# A nanobody against a bacterial C40 family peptidase

The target was a bacterial C40 family peptidase: MRQKAASSLTLQQCRINLPRTAQQQYDVTQHIPLSEAQAGDLVFFHSTYNAGSYITHVGIYLGNNRMFHAGDPIGYADLTSPYWQQHLVGAGRIKQ

The starting nanobody, numbered sequentially along its chain, was: EVQLVESGGGLVQAGGSLRLSCVASGIPFRDFFLAWYRQPPGNERDWVATILFDFTATADSVKGRFTVSRDNAKNTLYLQMNSLEPEDTATYYCWDFINGIWGQGTLVTVSS

In silico complex, binder last:
């Protein structure tokens, strides 16, 4: 599969690049427990697919145990679900 | 190199409207996972709205008043702000989740 962004926007290109981006964002954000997260903080996950990095997925925390993320499908997820609980690492606050 | 440049800020009276722009360069805009944040004077940056492809989410505090959209031909993300209130006064920033990059910000001042 060609992964050149110039040809089109695709979910596959976004998903293929997410592990490096998620790990990079985890590395540079202030880590906090989900219980202290606020809307707009990032939430991080491990092992959502077979990747070479610890952090494999990231979303935007919306409050009330909900996130918006580039999943399949793109959209909202309930963080109380067993799947997301099993993979949760924590939240991260974007620094200025 | 990826860069984000915000514009469109200014002084507006309460009840008014503004449209902010964030122009992205360095890679085709369509791959951008982008957001608007705002920083009120003396406060931390607060999330405002996010777009990924054609899907959007907005903070409850601005839902129904602010709309995020994009123009892929111009590599531009927009924030349409209607029914502005003094509490919307802030520096507005564009954020790229893929590359971890902020823009420099554009100031919006809403007077009563």

All structures and mutation effects were computational predictions, not measurements.

1. The alanine 57 to valine variant was predicted to bind the target better, and became the running best. In the binder's CDR2, Ala57 had rested against target Phe68 and Tyr76. The nanobody shifted, leaving valine on Phe68 alone, and binder Tyr37 lost its hydrogen bond to the backbone of target Gly40. A larger nonpolar side chain may have suited this aromatic surface, but the contacts did not explain the gain.

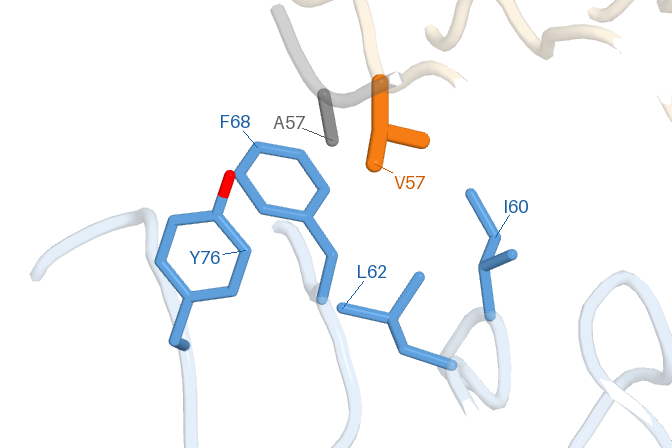
Alanine 57 (gray) to valine (orange), with target Ile60, Leu62, Phe68 and Tyr76 in blue. Here and below, any dashes link polar atoms that lie close in one sampled model; the text goes by what most predictions agree on, which may be fewer bonds.

2. The candidate combining proline 28 to threonine and aspartate 54 to serine performed better than the running best in the prediction, and both mutations were kept. Neither position, in CDR1 and CDR2 respectively, touched the target consistently before or after. The binder moved again, so an indirect effect on loop shape was possible, though neither mutation could be given the credit.

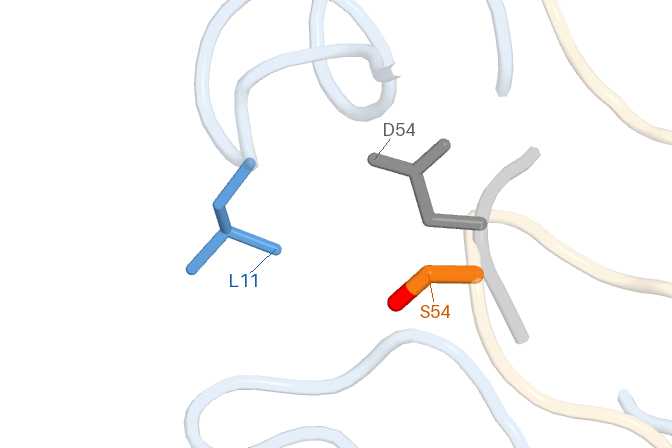
Aspartate 54 to serine, with target Leu11.

3. With phenylalanine 33 to tryptophan, leucine 52 to isoleucine and phenylalanine 55 to arginine, the binder was expected to gain affinity, and all three were carried forward. In CDR1, Phe33 had been lying against target Thr21. As the binder repositioned, the larger tryptophan covered Leu42, Val58, Gly59 and Ile60, a nonpolar patch on the target's strands. In CDR2, Leu52 had reached only target Ala70, whereas isoleucine also met Phe68, His69 and Ile74. Arg55 preserved the old ring's contacts with target Phe68 and Ile74 and added a hydrogen bond to the Ile74 backbone. The binder's framework also engaged, with Tyr37 regaining its hydrogen bond and Trp47 settling on target Ile60 and Leu62. Fuller hydrophobic coverage plausibly helped, but the three contributions could not be separated.

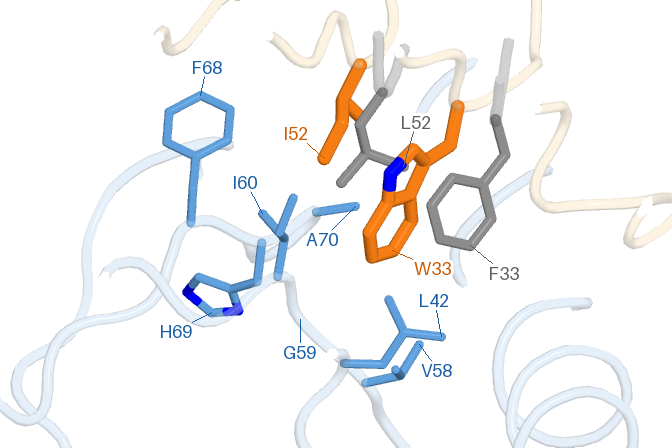
Phenylalanine 33 to tryptophan and leucine 52 to isoleucine, with target Leu42, Val58, Gly59, Ile60, Phe68, His69 and Ala70.

4. Introducing arginine 55 to leucine and glycine 100 to serine sharply lowered predicted affinity, and the pair was discarded. Leucine, whose side chain cannot donate a hydrogen bond, still touched target Ile74 but lost both the backbone bond and the contact with Phe68. In CDR3, Ser100 formed a hydrogen bond to target Gln25, which glycine had only grazed. The losses in CDR2 may have outweighed this new bond, although serine could also have done harm.

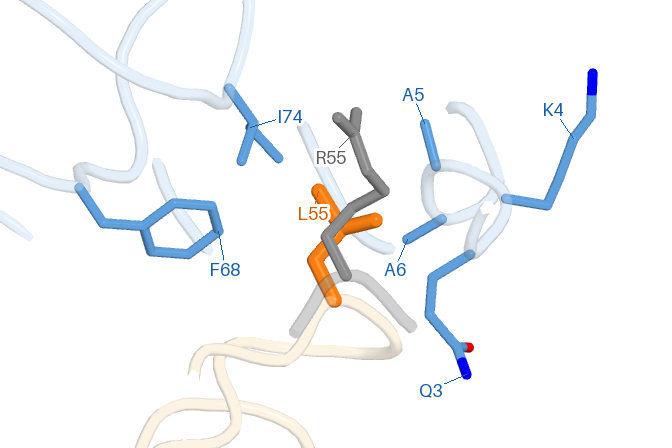
Arginine 55 to leucine, with target Gln3 through Ala6, Phe68 and Ile74.

5. The aspartate 31 to asparagine variant was predicted to bind less well and was not kept. Asp31 in CDR1 had only brushed target Cys14, and asparagine made no lasting contact, while binder Trp95 picked up target Gln25. Removing the negative charge may have mattered, but these small changes offered no clear explanation.

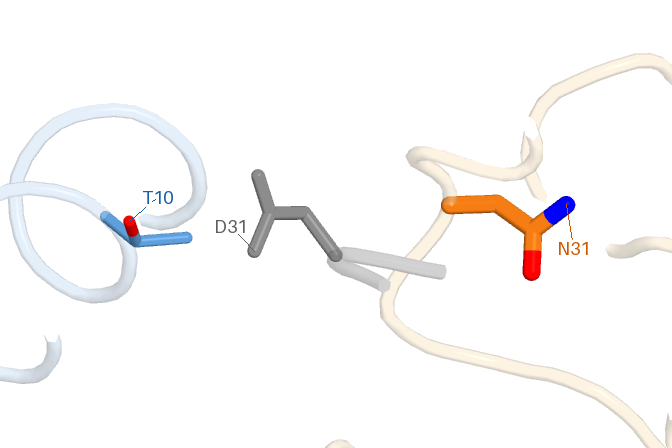
Aspartate 31 to asparagine, with target Thr10.

6. The valine 57 to asparagine candidate performed far worse in the calculation than the running best, which stood. Val57 by now sat among target Leu62, Phe68 and Tyr76. The variant could not be placed reliably on the target, so its contacts were unknown. Burying a polar amide among these largely nonpolar side chains would probably be costly.

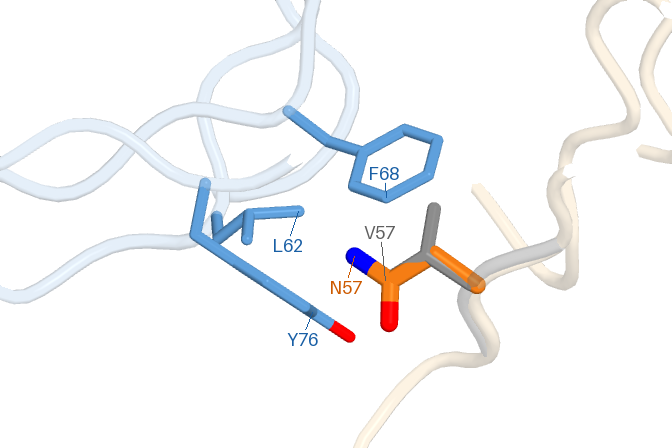
Valine 57 to asparagine, overlaid on the earlier design's pose, with target Leu62, Phe68 and Tyr76.

7. With tryptophan 33 to histidine and arginine 55 to methionine, the binder was expected to lose much of its affinity, and neither mutation was retained. In a shifted complex, the smaller, more polar histidine touched target Thr21 and left the strand patch that tryptophan had covered. Methionine lay against target Phe68, His69 and Ala70, without arginine's bond to Ile74. Either loss could have contributed.

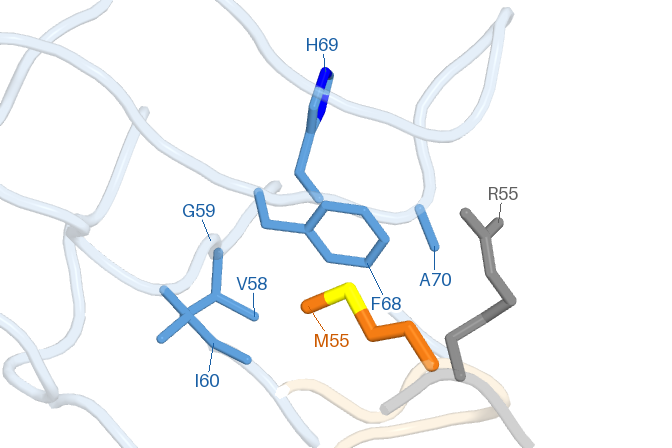
Arginine 55 to methionine, with the old binder overlaid on the new pose beside target Val58 through Ile60 and Phe68 through Ala70.

8. Introducing phenylalanine 53 to tyrosine left predicted affinity about the same, and phenylalanine stayed. This CDR2 ring had bridged target Ile74 and the helical residues Thr10, Leu11 and Cys14. Tyrosine kept all but Cys14, suggesting that the site tolerated a hydroxyl without rewarding it.

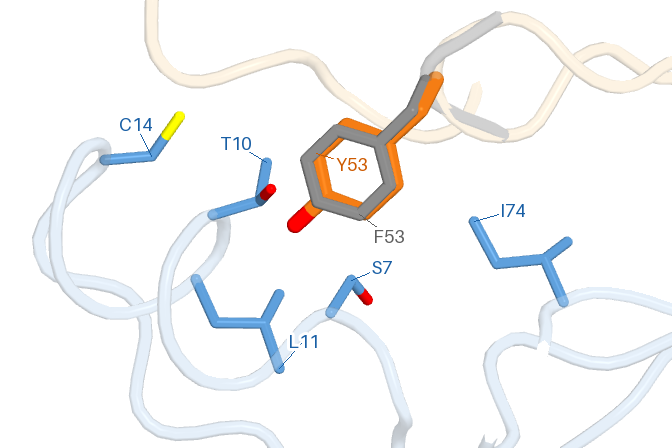
Phenylalanine 53 to tyrosine, with target Ser7, Thr10, Leu11, Cys14 and Ile74.

9. The tryptophan 33 to isoleucine variant was predicted to bind far worse and was set aside. Trp33 had spanned target Leu42, Val58, Gly59 and Ile60, but with isoleucine no dependable arrangement of the complex emerged. Hydrophobicity alone seemed insufficient here, perhaps because a short, branched side chain could not cover the area of a flat indole ring.

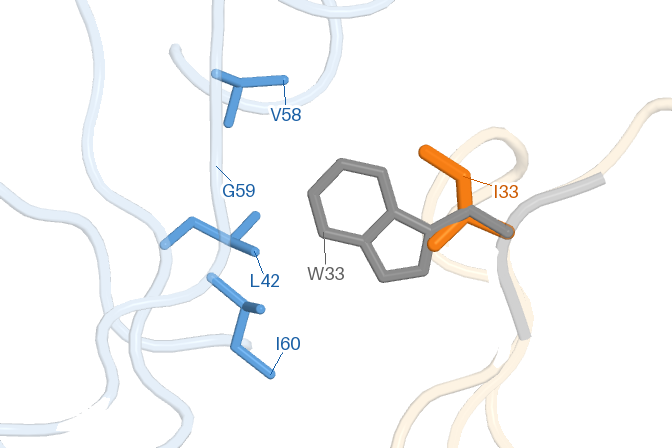
Tryptophan 33 to isoleucine, overlaid on the earlier design's pose, with target Leu42, Val58, Gly59 and Ile60.

10. The candidate with phenylalanine 53 to tryptophan, arginine 55 to proline and phenylalanine 97 to asparagine was computed to perform far below the running best, and was dropped. Trp53 held target Thr10 and Ile74 but lost Leu11 and Cys14, while Pro55 kept arginine's packing partners without its hydrogen bond. In CDR3, Phe97 had nestled among target Leu18, Thr21, Gln25 and Val58, with its backbone bonded to Gln25. Asparagine made only a hydrogen bond to Gln25. Lost nonpolar contact was a likely cause, though no single mutation could be blamed.

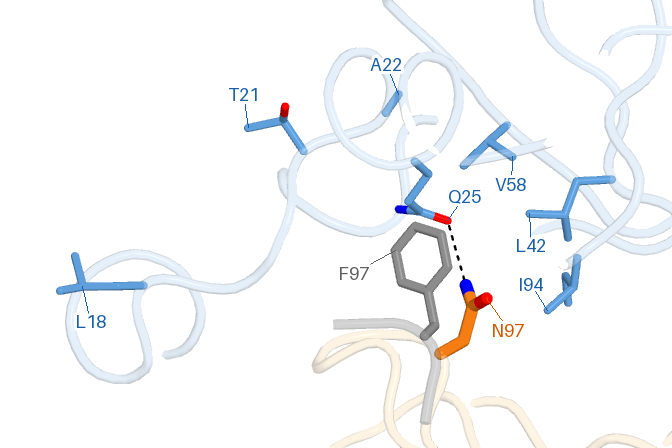
Phenylalanine 97 to asparagine, with target Leu18, Thr21, Ala22, Gln25, Leu42, Val58 and Ile94.

11. With arginine 55 to leucine, threonine 56 to isoleucine and isoleucine 98 to arginine, a large loss of affinity was expected, and the running best was unchanged. Leu55 met target Ala70 and Ile74, giving up Phe68 and the backbone bond. Binder positions 56 and 98 only skimmed the target before and after. The nanobody moved, and its Trp33 traded target Val58 and Gly59 for Thr21 and Gln25, so the damage may have spread beyond the mutated sites.

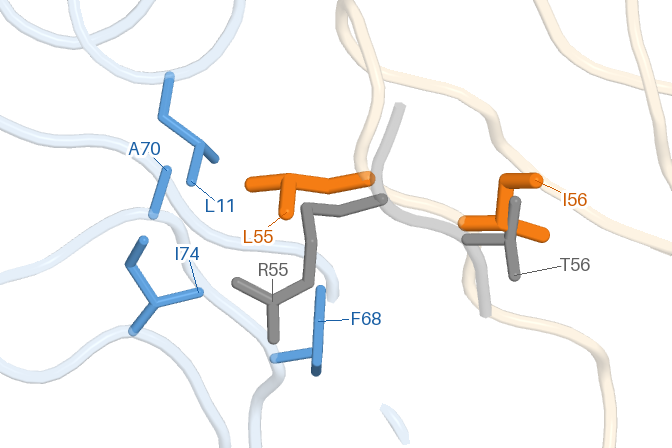
Arginine 55 to leucine and threonine 56 to isoleucine, with the old binder overlaid on the new pose beside target Leu11, Phe68, Ala70 and Ile74.

12. Introducing isoleucine 52 to tryptophan, phenylalanine 53 to leucine and isoleucine 98 to phenylalanine greatly reduced modelled affinity, and none was kept. Of Ile52's target partners, tryptophan retained only Ala70. Leu53 lost steady contact with the target helix and Ile74, and position 98 remained peripheral. The binder reoriented and its Asp60 formed a salt bridge with target Arg66, which apparently could not repay the disrupted CDR2 packing.

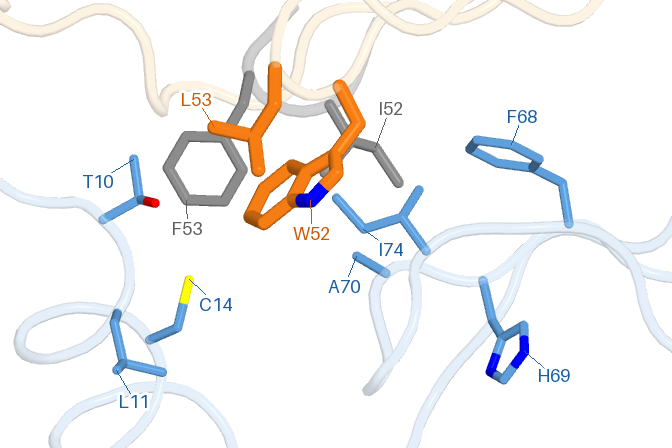
Isoleucine 52 to tryptophan and phenylalanine 53 to leucine, with target Thr10, Leu11, Cys14, Phe68, His69, Ala70 and Ile74.

13. The variant with isoleucine 98 to aspartate and glycine 100 to isoleucine was predicted to bind about as well as the running best, and did not replace it. Asp98, like the isoleucine before it, made only glancing contact. Ile100 reached target Gln24 and Val28, where glycine had merely brushed Gln25, while binder Phe53 exchanged target Cys14 for Ser7. This edge of CDR3 seemed permissive, unless opposing effects had cancelled.

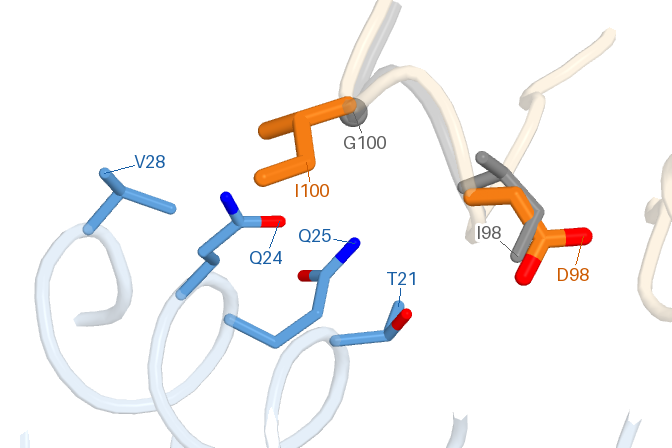
Isoleucine 98 to aspartate and glycine 100 to isoleucine, with target Thr21, Gln24, Gln25 and Val28.

14. The candidate carrying only isoleucine 52 to tryptophan performed far worse than the running best in the prediction, and was rejected. Tryptophan kept target Phe68, His69 and Ala70, lost Ile74, and extended to Gly59 and Ile60. Meanwhile binder Trp33 lost target Gly59, and binder Phe97 lost target Leu18 and Thr21. As in candidate 12, the bulky ring may have unsettled its neighbours, even though here it touched more of the target itself.

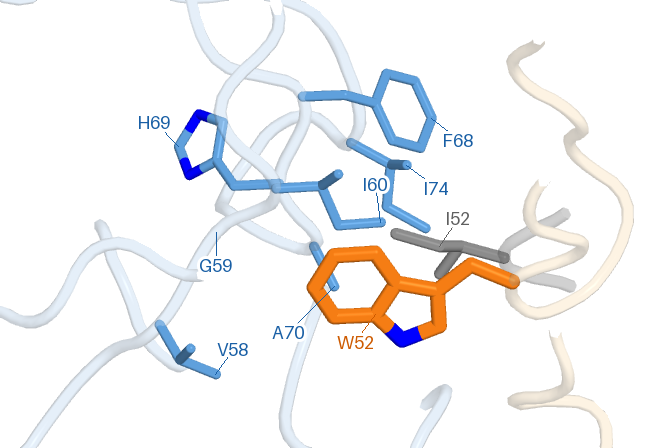
Isoleucine 52 to tryptophan, with target Val58, Gly59, Ile60, Phe68, His69, Ala70 and Ile74.

15. With aspartate 31 to histidine, arginine 55 to tyrosine and glycine 100 to serine, affinity was expected to fall steeply, and the candidate was discarded. His31 lacked even aspartate's slight contact, and Ser100 again bonded to target Gln25. Tyr55 rested on target Phe68 and Ile74 without the backbone hydrogen bond. Every replacement of Arg55 had lost that bond and fared badly, which suggested that it mattered, although each had come with other mutations.

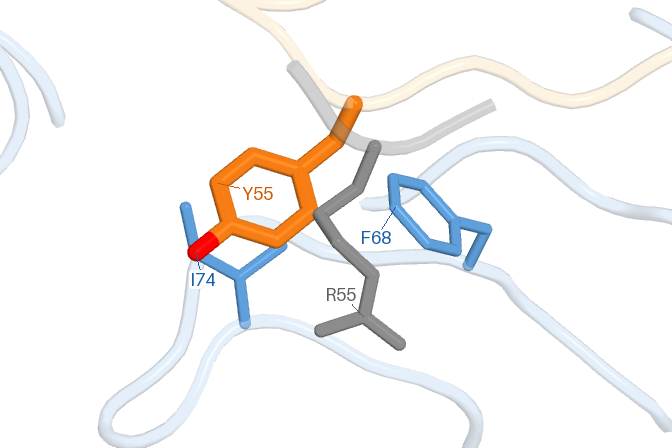
Arginine 55 to tyrosine, with target Phe68 and Ile74.

16. Introducing valine 57 to serine lowered predicted affinity severely, and valine was retained. The variant gave no trustworthy binding geometry to compare with valine's seat among target Leu62, Phe68 and Tyr76. Since small serine fared badly just as larger asparagine had, polarity was a likelier cause than crowding.

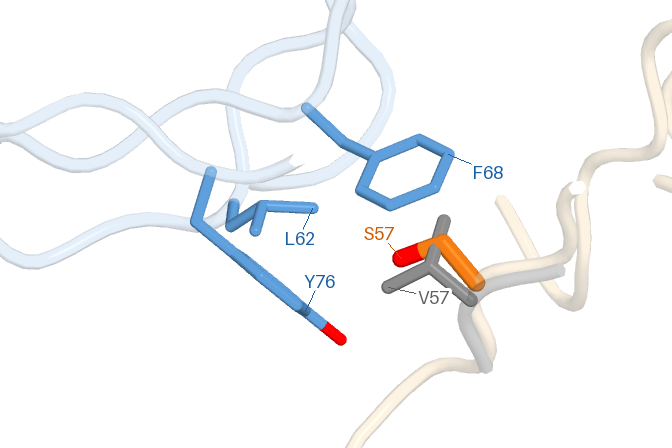
Valine 57 to serine, overlaid on the earlier design's pose, with target Leu62, Phe68 and Tyr76.

The best design overall was candidate 3, which had a confidently modelled interface and was predicted to bind far better than the starting nanobody. It carried the new residues Thr28, Trp33, Ile52, Ser54, Arg55 and Val57.

Its sequence was: EVQLVESGGGLVQAGGSLRLSCVASGITFRDFWLAWYRQPPGNERDWVATIIFSRTVTADSVKGRFTVSRDNAKNTLYLQMNSLEPEDTATYYCWDFINGIWGQGTLVTVSS

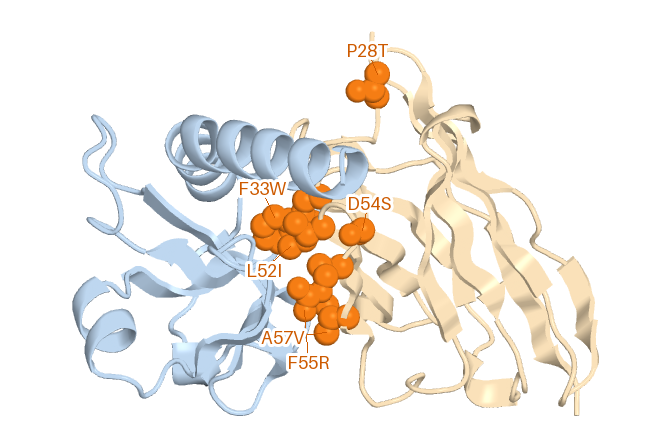
The final complex, with the target in pale blue, the binder in pale orange and the side chains that differ from the start as orange spheres.

The predictions favored a binder that covered the target's nonpolar strands with side chains of matching size. The clearest preferences were for a broad tryptophan at binder position 33, a compact isoleucine at 52 and a nonpolar valine at 57. Phenylalanine or tyrosine served at 53, against the target helix. Less directly, combined mutations pointed to arginine at 55, which both packed and bonded to the target backbone, and to phenylalanine at 97. Binder Tyr37, Arg45, Trp47, Trp95 and Trp102 completed the interface around target Gly40 and Ile94 through Gln96, but were never varied.

The predictions disfavored smaller side chains at binder position 33, tryptophan at 52, polar residues at 57 and, for unclear reasons, asparagine in place of Asp31. Overall, they favored keeping the central hydrophobic packing intact over trading any of it for a new hydrogen bond or salt bridge at the rim.